Scientist: The target is peroxisomal-coenzyme A synthetase: MHGVRDKQGRGLSGRLKELINRGGEKISPLEVDGALLAHPWVAEAVSFGAPDPKYGEVVAAAVVLKEGWEGAFEGADEAAKEAAAVESIREATGKVLSGFKVPGKGLLFVTKALPKGATGKVQRRHMPAAFLGDKA

The starting design is an 83-residue minibinder: PLLNPPALELDFARRMYRYQYRAFRLEGDPAARRALLGEMAEAFRRFFRENGIEDPARFLAENAADLPIDPEFLRQFERALLQ

This is the structural model for those sequences.
Amino acid sequence: MHGVRDKQGRGLSGRLKELINRGGEKISPLEVDGALLAHPWVAEAVSFGAPDPKYGEVVAAAVVLKEGWEGAFEGADEAAKEAAAVESIREATGKVLSGFKVPGKGLLFVTKALPKGATGKVQRRHMPAAFLGDKA
Amino acid sequence: PLLNPPALELDFARRMYRYQYRAFRLEGDPAARRALLGEMAEAFRRFFRENGIEDPARFLAENAADLPIDPEFLRQFERALLQ
């Protein structure tokens, strides 16, 4: 079972293809999601592995922010508000996770809604194409 | 630029990761990869122009070095910018 992949990709610590594998370090997306969700502005979060030439994968994530989160950013344009939110979320997440588990600056995305599959559920395997692909 | 506002750095980082992701998926198709590098060069020329970046090589050295971007891909992109 260890390292053996079935059709579901299941392993002893859960599903293997759901783990983010950074240079041999297995990172739980659920741990990352939980840390992101702890931030007061975050309504929804999904972490995923982004392909990386050095590590194979690195941590990326997408978040949906709560209604009214912008109240902290009087007068700023949308890009400035988003960048401030990304900085705040990454900083808070870094206080509770090892740095390599924190989504990289260009790998933390803010969106109005997380893409959902045919079942109406967020499917982690579709997130790289959704946020890194040519239609992102 | 001058001073790099956080929004500029975020936009740059996201664009770099997106092109690398697309290039990674074109690993077995050299013609498509060359076309992608040309597209990227054109897009980044607009990005530099729109943001008042007068020295793209310096900007890349200062802002791409800490991103986990494949050095060979970055070299290929830099060559495409000079065309």

Where do they meet?

Colleague: The binder's first helix lies across a largely nonpolar target surface, running from A79, A83 and V86, past K105 to F109, to P51 and L132. These structures and all the outcomes are computed rather than measured, so real binding may differ.

Scientist: The start is our working design. Its Y17 rests on target G106 and L107, and its F24 on target P51. True or false: Y17A/F24Y would cost it some binding.

Colleague: True, the predicted loss is large, and the mutant has no reliable placement. Removing the ring at 17 may leave a gap, though the added hydroxyl at 24 could contribute.

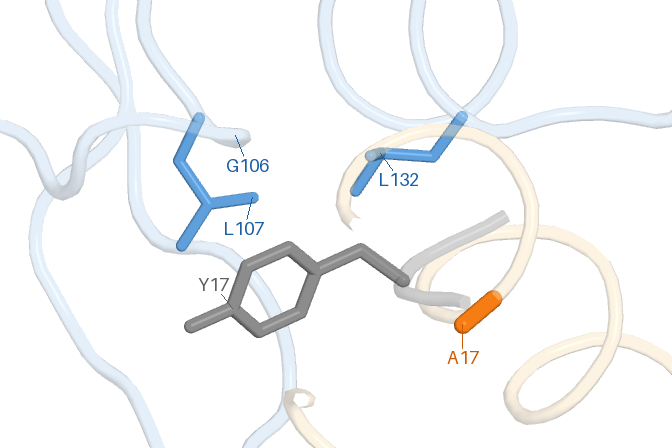
Y17A is overlaid on the earlier pose, with the old side chain gray, the new one orange, and target G106, L107 and L132 blue. Each close-up shows one of several predicted models, with close polar atoms joined by dashes; the description keeps to bonds found in a majority of the models.

Scientist: Binder L10 touches target A83, V86 and K105, while binder Y21 sits among target P51, P128, A129, L132 and G133. Imagine L10I/Y21A. How would affinity compare?

Colleague: It is predicted to be much lower, with no clear bound arrangement. Alanine probably cannot fill the tyrosine's space, but isoleucine's different branching may also matter.

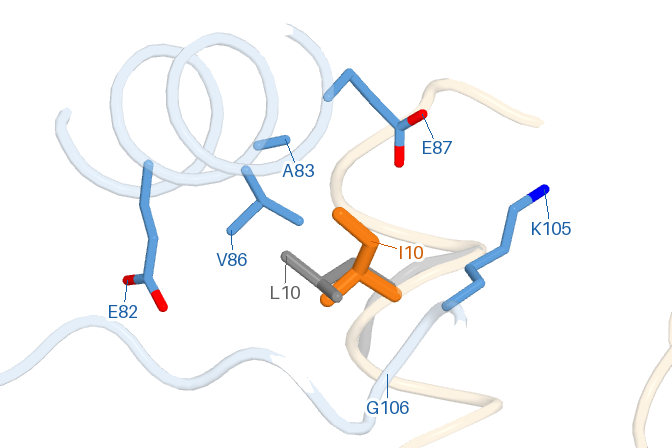
L10I is shown with target A83, V86 and K105.

Scientist: Binder R14 forms a salt bridge with target E82, touches G106 and F109, and hydrogen-bonds to the L108 backbone. Does R14W/Y21D, which also replaces that tyrosine, enhance binding?

Colleague: No, predicted binding falls sharply, and the pose is uncertain. Tryptophan cannot keep the salt bridge, and aspartate would bring charge into nonpolar surroundings.

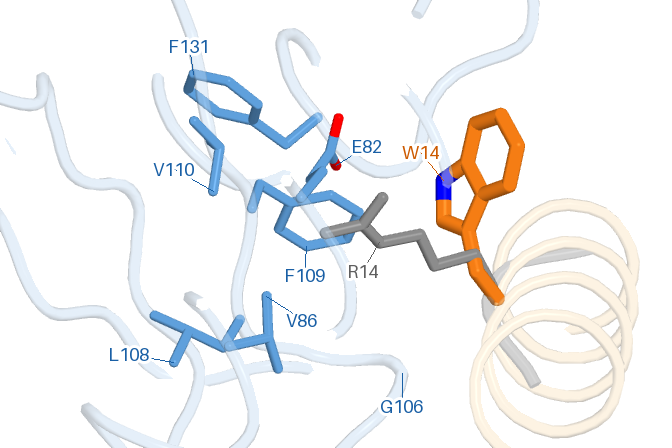
R14W is overlaid on the earlier pose beside target E82, L108 and F109.

Scientist: Y17P/R22N replaces the ring on target G106 and L107 and an arginine touching target D134. Tighter, looser or the same?

Colleague: Much looser in the prediction, with no dependable contacts to inspect. Proline lacks the backbone hydrogen that a helix uses, so it may distort the binding helix.

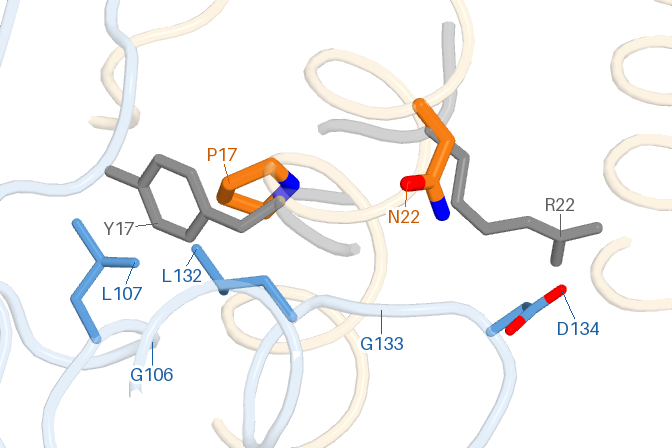
Y17P/R22N is overlaid on the earlier pose near target G106, L107 and D134.

Scientist: Binder R18 lies against target F109, L132 and A136 and hydrogen-bonds to the F131 backbone. P68, in a binder loop, grazes target D52 and P53. True or false: R18L/P68R would favor binding.

Colleague: False, it is expected to disfavor binding, and no convincing pose emerges. Leucine's side chain cannot make that hydrogen bond, which may be part of the cost.

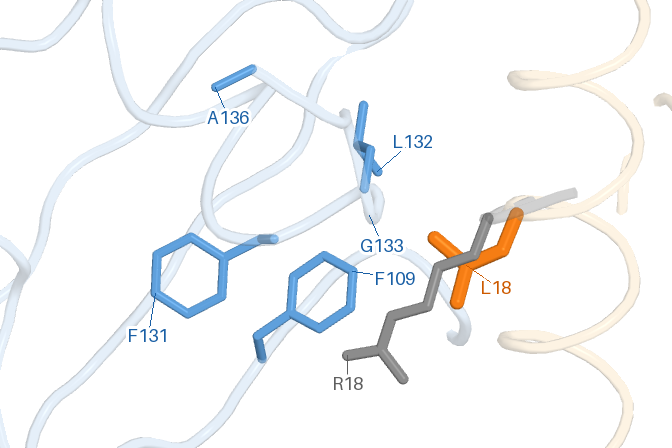
R18L appears beside target F109, F131 and L132.

Scientist: Binder P6 only brushes target A83 and E87. How does P6Y/R18S, again removing the arginine bonded to target F131, compare with the working design?

Colleague: It probably underperforms by a wide margin, and its placement is unresolved. Serine is likely too short to replace arginine, while the tyrosine's role is unclear.

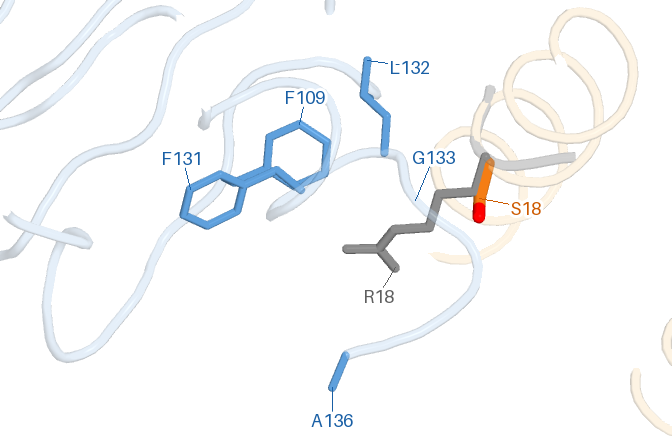
R18S is drawn with target F109, F131 and L132.

Scientist: R18K/Y21E changes two side chains resting on target L132. True or false: it would lose binding.

Colleague: True, the predicted binding weakens, without a trustworthy pose. Lysine keeps the charge but may miss arginine's hydrogen-bond geometry, and glutamate seems poorly suited to the tyrosine's nonpolar neighbors.

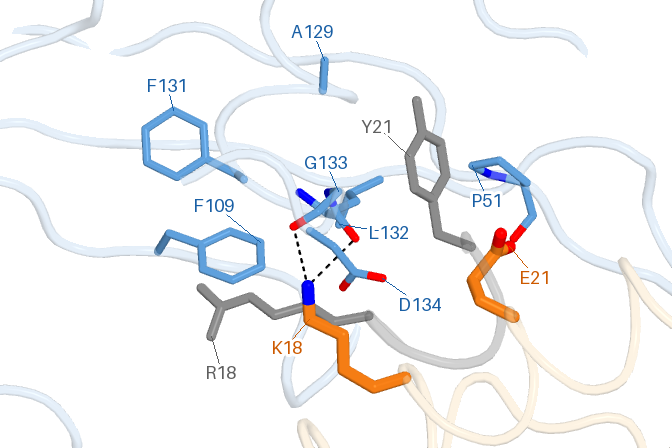
R18K/Y21E is shown among target P51, F131 and L132.

Scientist: Binder A7 touches target A79, and binder L10 sits by target A83 and V86. Suppose only A7M/L10F changes. What happens to affinity?

Colleague: Computed affinity is far lower, and the binder has no settled position. Both side chains grow, so they may crowd this target helix.

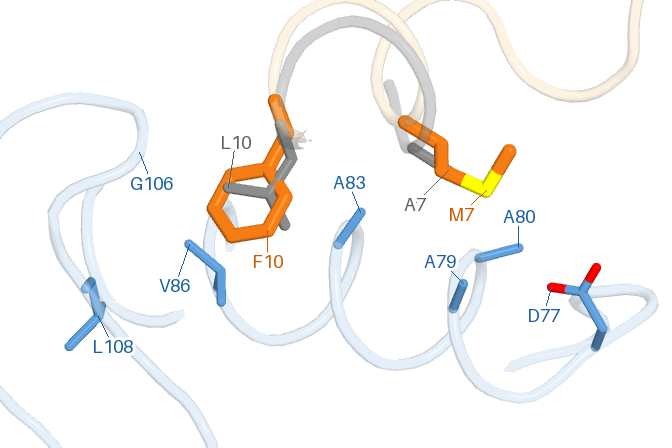
A7M/L10F appears with target A79, A83 and V86.

Scientist: Binder Q20 contacts target P53. Does Y17R/Q20P, which also replaces the ring over target G106 and L107, improve binding?

Colleague: No, modelled binding is greatly reduced, and the geometry is uncertain. Losing the ring and putting proline inside the helix are both plausible causes.

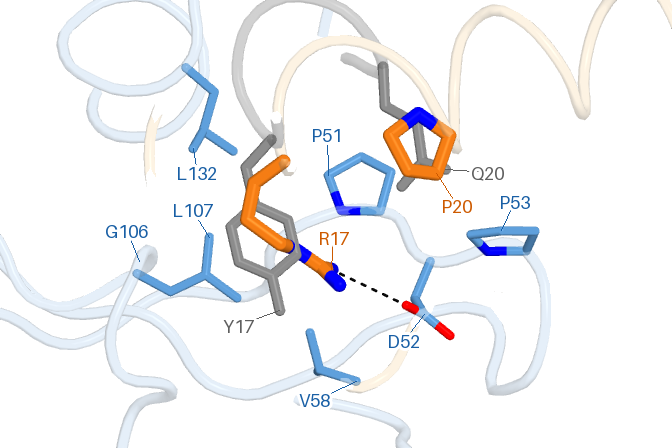
Y17R/Q20P is drawn near target P53, G106 and L107.

Scientist: R14Q/P68H replaces the arginine paired with target E82 and the proline skimming target D52 and P53. What is the verdict?

Colleague: Predicted binding is much tighter, and this becomes the working design. Binder Q14 loses the salt bridge but keeps the contacts with target G106 and F109 and the bond to the L108 backbone. Binder H68 hydrogen-bonds to target D52 and nestles against D52 and Y55. That added foothold may explain the gain, although neither mutation is tested alone.

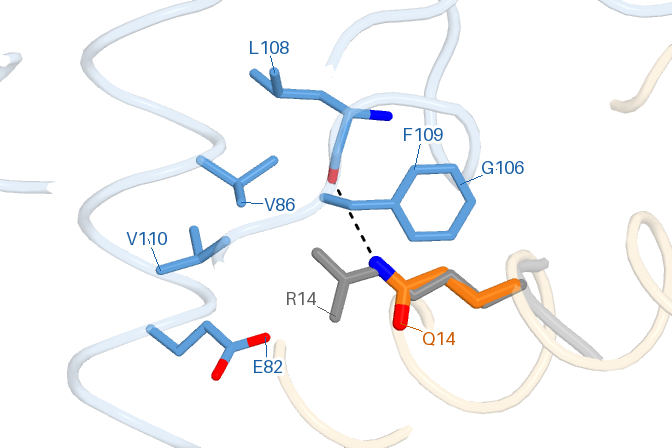
R14Q is shown with target E82, G106, L108 and F109.

Scientist: Binder P6 now just brushes target A83, and G52, in a binder loop, has no lasting target contact. True or false: P6A/G52R would favor binding.

Colleague: True, by prediction, and both mutations join the working design. Binder A6 still only brushes target A83, and binder R52 finds no steady partner, so the contacts do not explain the gain.

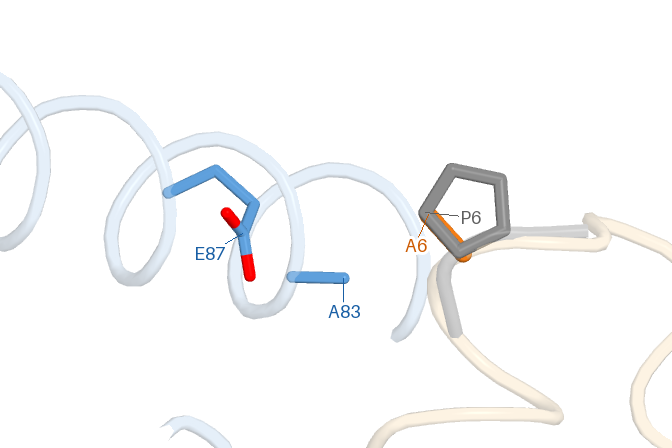
P6A appears beside target A83 and E87.

Scientist: Binder Y17 still covers target G106 and L107, and binder D70 touches target P53. How does Y17L/D70L measure up?

Colleague: It probably falls far short of the working design. Both leucines keep those partners. Binder L67 gains contact with target K105, while binder H68 trades target Y55 for V58. The loop may shift unfavorably, or leucine may fit less well than a flat ring at 17.

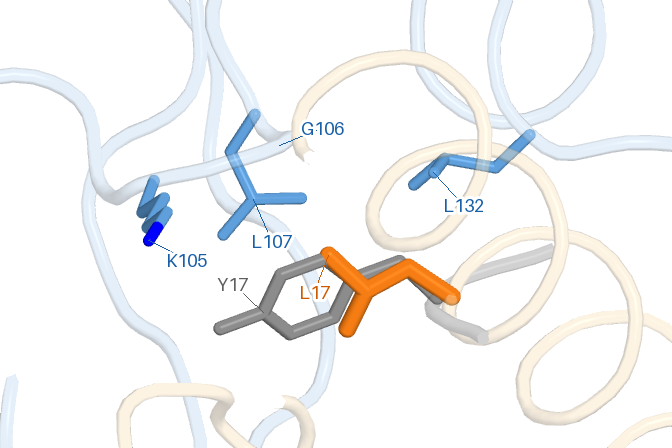
Y17L is drawn with target G106, L107 and L132.

Scientist: Binder R25 has no stable target contact, while binder H68 engages target D52 and Y55. True or false: R25E/H68P would sacrifice binding.

Colleague: True, a large loss is predicted. Binder E25 also lacks a steady partner, and the restored proline merely grazes target D52. This supports a role for the histidine, though the charge reversal at 25 could matter too.

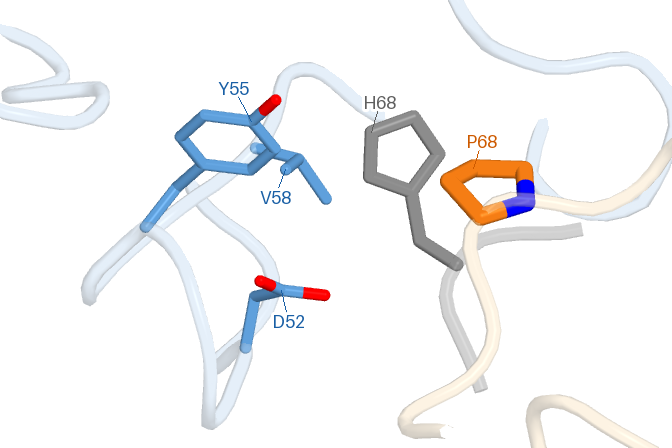
H68P is shown near target D52, Y55 and V58.

Scientist: In the working design, N4 touches target A80 and A7 touches target A79. Picture N4M/A7W. Is affinity higher, lower or comparable?

Colleague: Lower, as modelled. Binder W7 reaches target A79 and A80, but binder M4 has no steady contact. The bulkier ring apparently fails to compensate, or fits awkwardly itself.

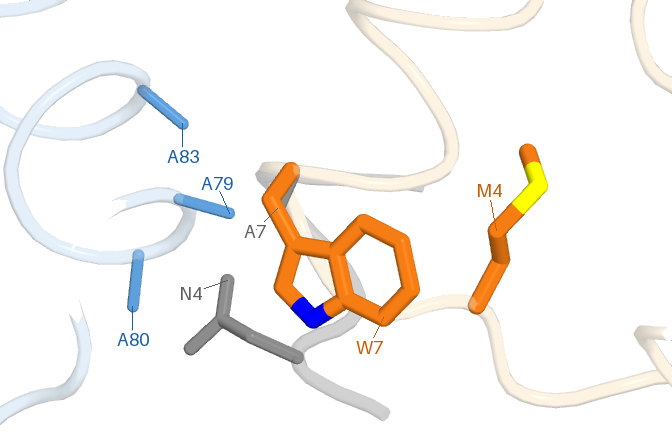
N4M/A7W appears with target A79, A80 and A83.

Scientist: Binder A6 hardly reaches target A83, and binder F24 leans on target P51. Does A6M/F24W strengthen binding?

Colleague: No, predicted binding is about the same, so the working design stays. Binder M6 lies against target A83 and E87, and binder W24 keeps target P51. The extra bulk seems tolerated without net benefit.

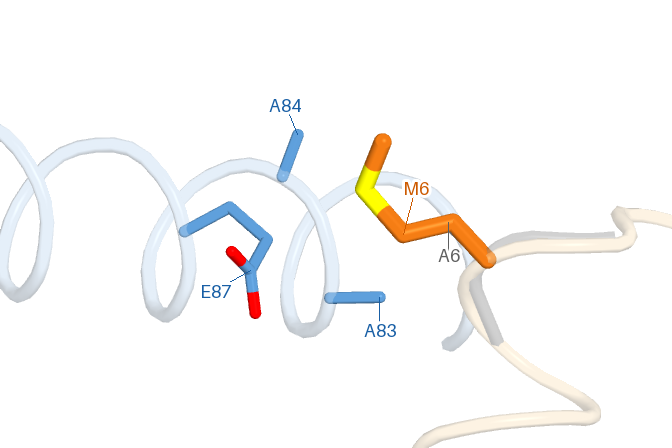
A6M is drawn beside target A83, A84 and E87.

Scientist: Binder R18 now bonds to the target F131 backbone and touches L132, while binder Q20 skims target P51 and P53. Is R18V/Q20L tighter, looser or unchanged?

Colleague: It is expected to bind far more loosely. Binder V18 keeps target L132 but loses the hydrogen bond, and binder L20 has no steady contact. Every mutant replacing R18 fares worse, suggesting that its reach and bonding matter, though each carries a second mutation.

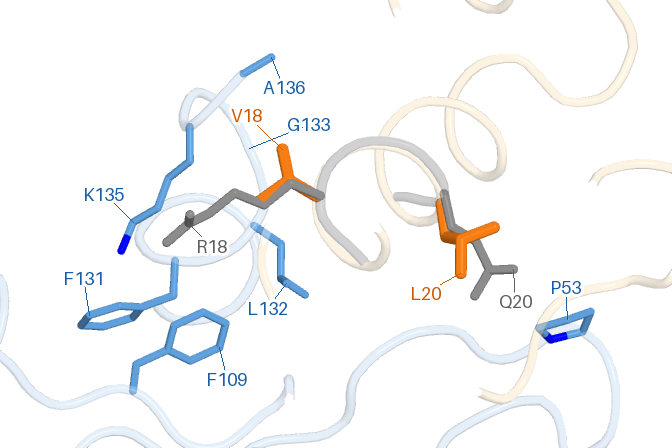
R18V/Q20L is shown with target P53, F131 and L132.

Scientist: Binder Q14 rests on target G106 and F109, and binder Y17 on target G106 and L107. True or false: Q14L/Y17F would help binding.

Colleague: False, it is predicted to hurt badly, leaving no reliable pose. Both mutations remove polar groups that may suit the target backbone here, but the working design's contacts do not establish the cause.

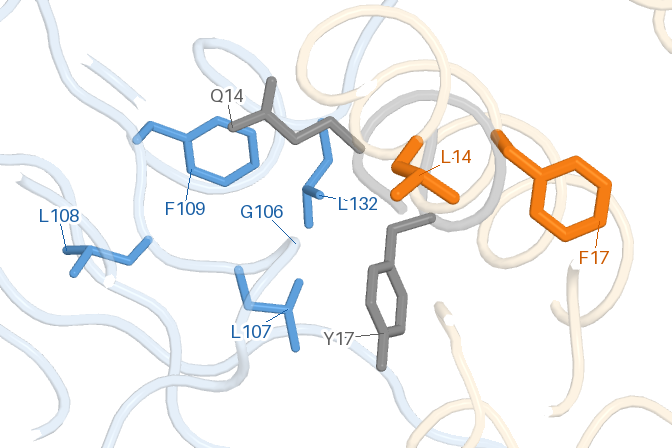
Q14L/Y17F is overlaid on the earlier pose near target G106, L107 and F109.

Scientist: Binder E9 forms a salt bridge with target K105, and binder Y21 sits among target P51, P128, A129, L132 and G133. How would you rate E9R/Y21F?

Colleague: It probably underperforms the working design. Binder F21 keeps all the tyrosine's partners, but binder R9 has no steady contact, and target K105 pairs with binder D66 instead. Reversing the charge beside that lysine is a likely cause, although the missing hydroxyl cannot be excluded.

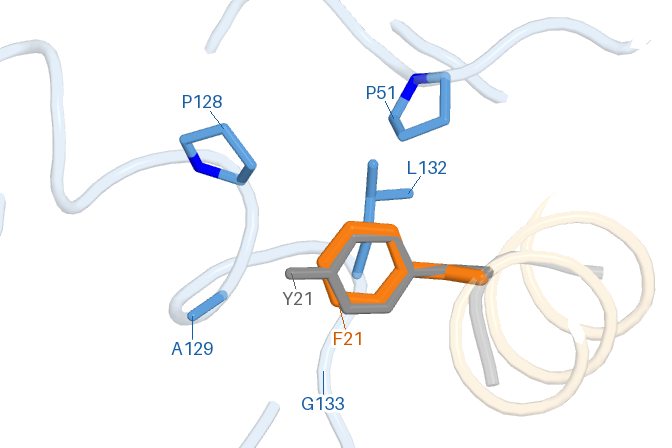
Y21F appears among target P51, P128, A129, L132 and G133.

Scientist: Which design comes out best overall?

Colleague: The one carrying P6A/R14Q/G52R/P68H. Its interface is confidently modelled, and it is predicted to bind far better than the start. Its sequence is: PLLNPAALELDFAQRMYRYQYRAFRLEGDPAARRALLGEMAEAFRRFFRENRIEDPARFLAENAADLHIDPEFLRQFERALLQ

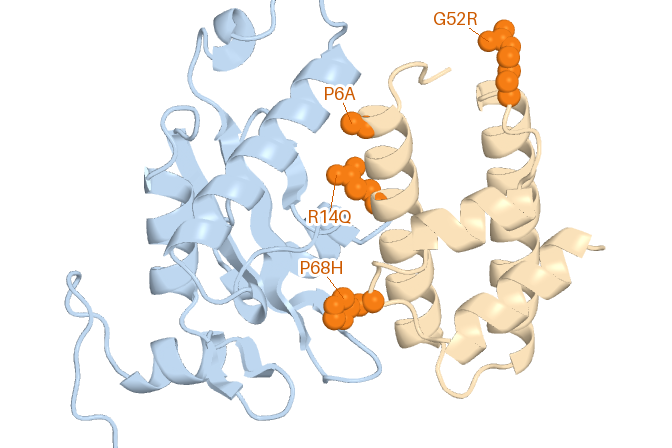
The final complex shows the target in pale blue and the binder in pale orange, with side chains changed from the start as orange spheres.

Scientist: What does this target want from a binder?

Colleague: The predictions favor a helix with leucine at 10 against target A83 and V86, tyrosine at 17 over target G106 and L107, and aromatic rings at 21 and 24 around target P51. Around that core they favor glutamate at 9 for target K105, glutamine at 14 beside target F109, and arginine at 18 for the target F131 backbone. In the binder loop, they favor histidine at 68 against target D52 and Y55.

Because the mutations come in pairs, these individual preferences remain inferences. The predictions argue against proline in the middle of the helix, small or acidic residues at 21, positive charge at 9, and extra bulk at 7 and 10. They also discourage making 14, 17 and 18 purely hydrophobic, even on this largely nonpolar surface.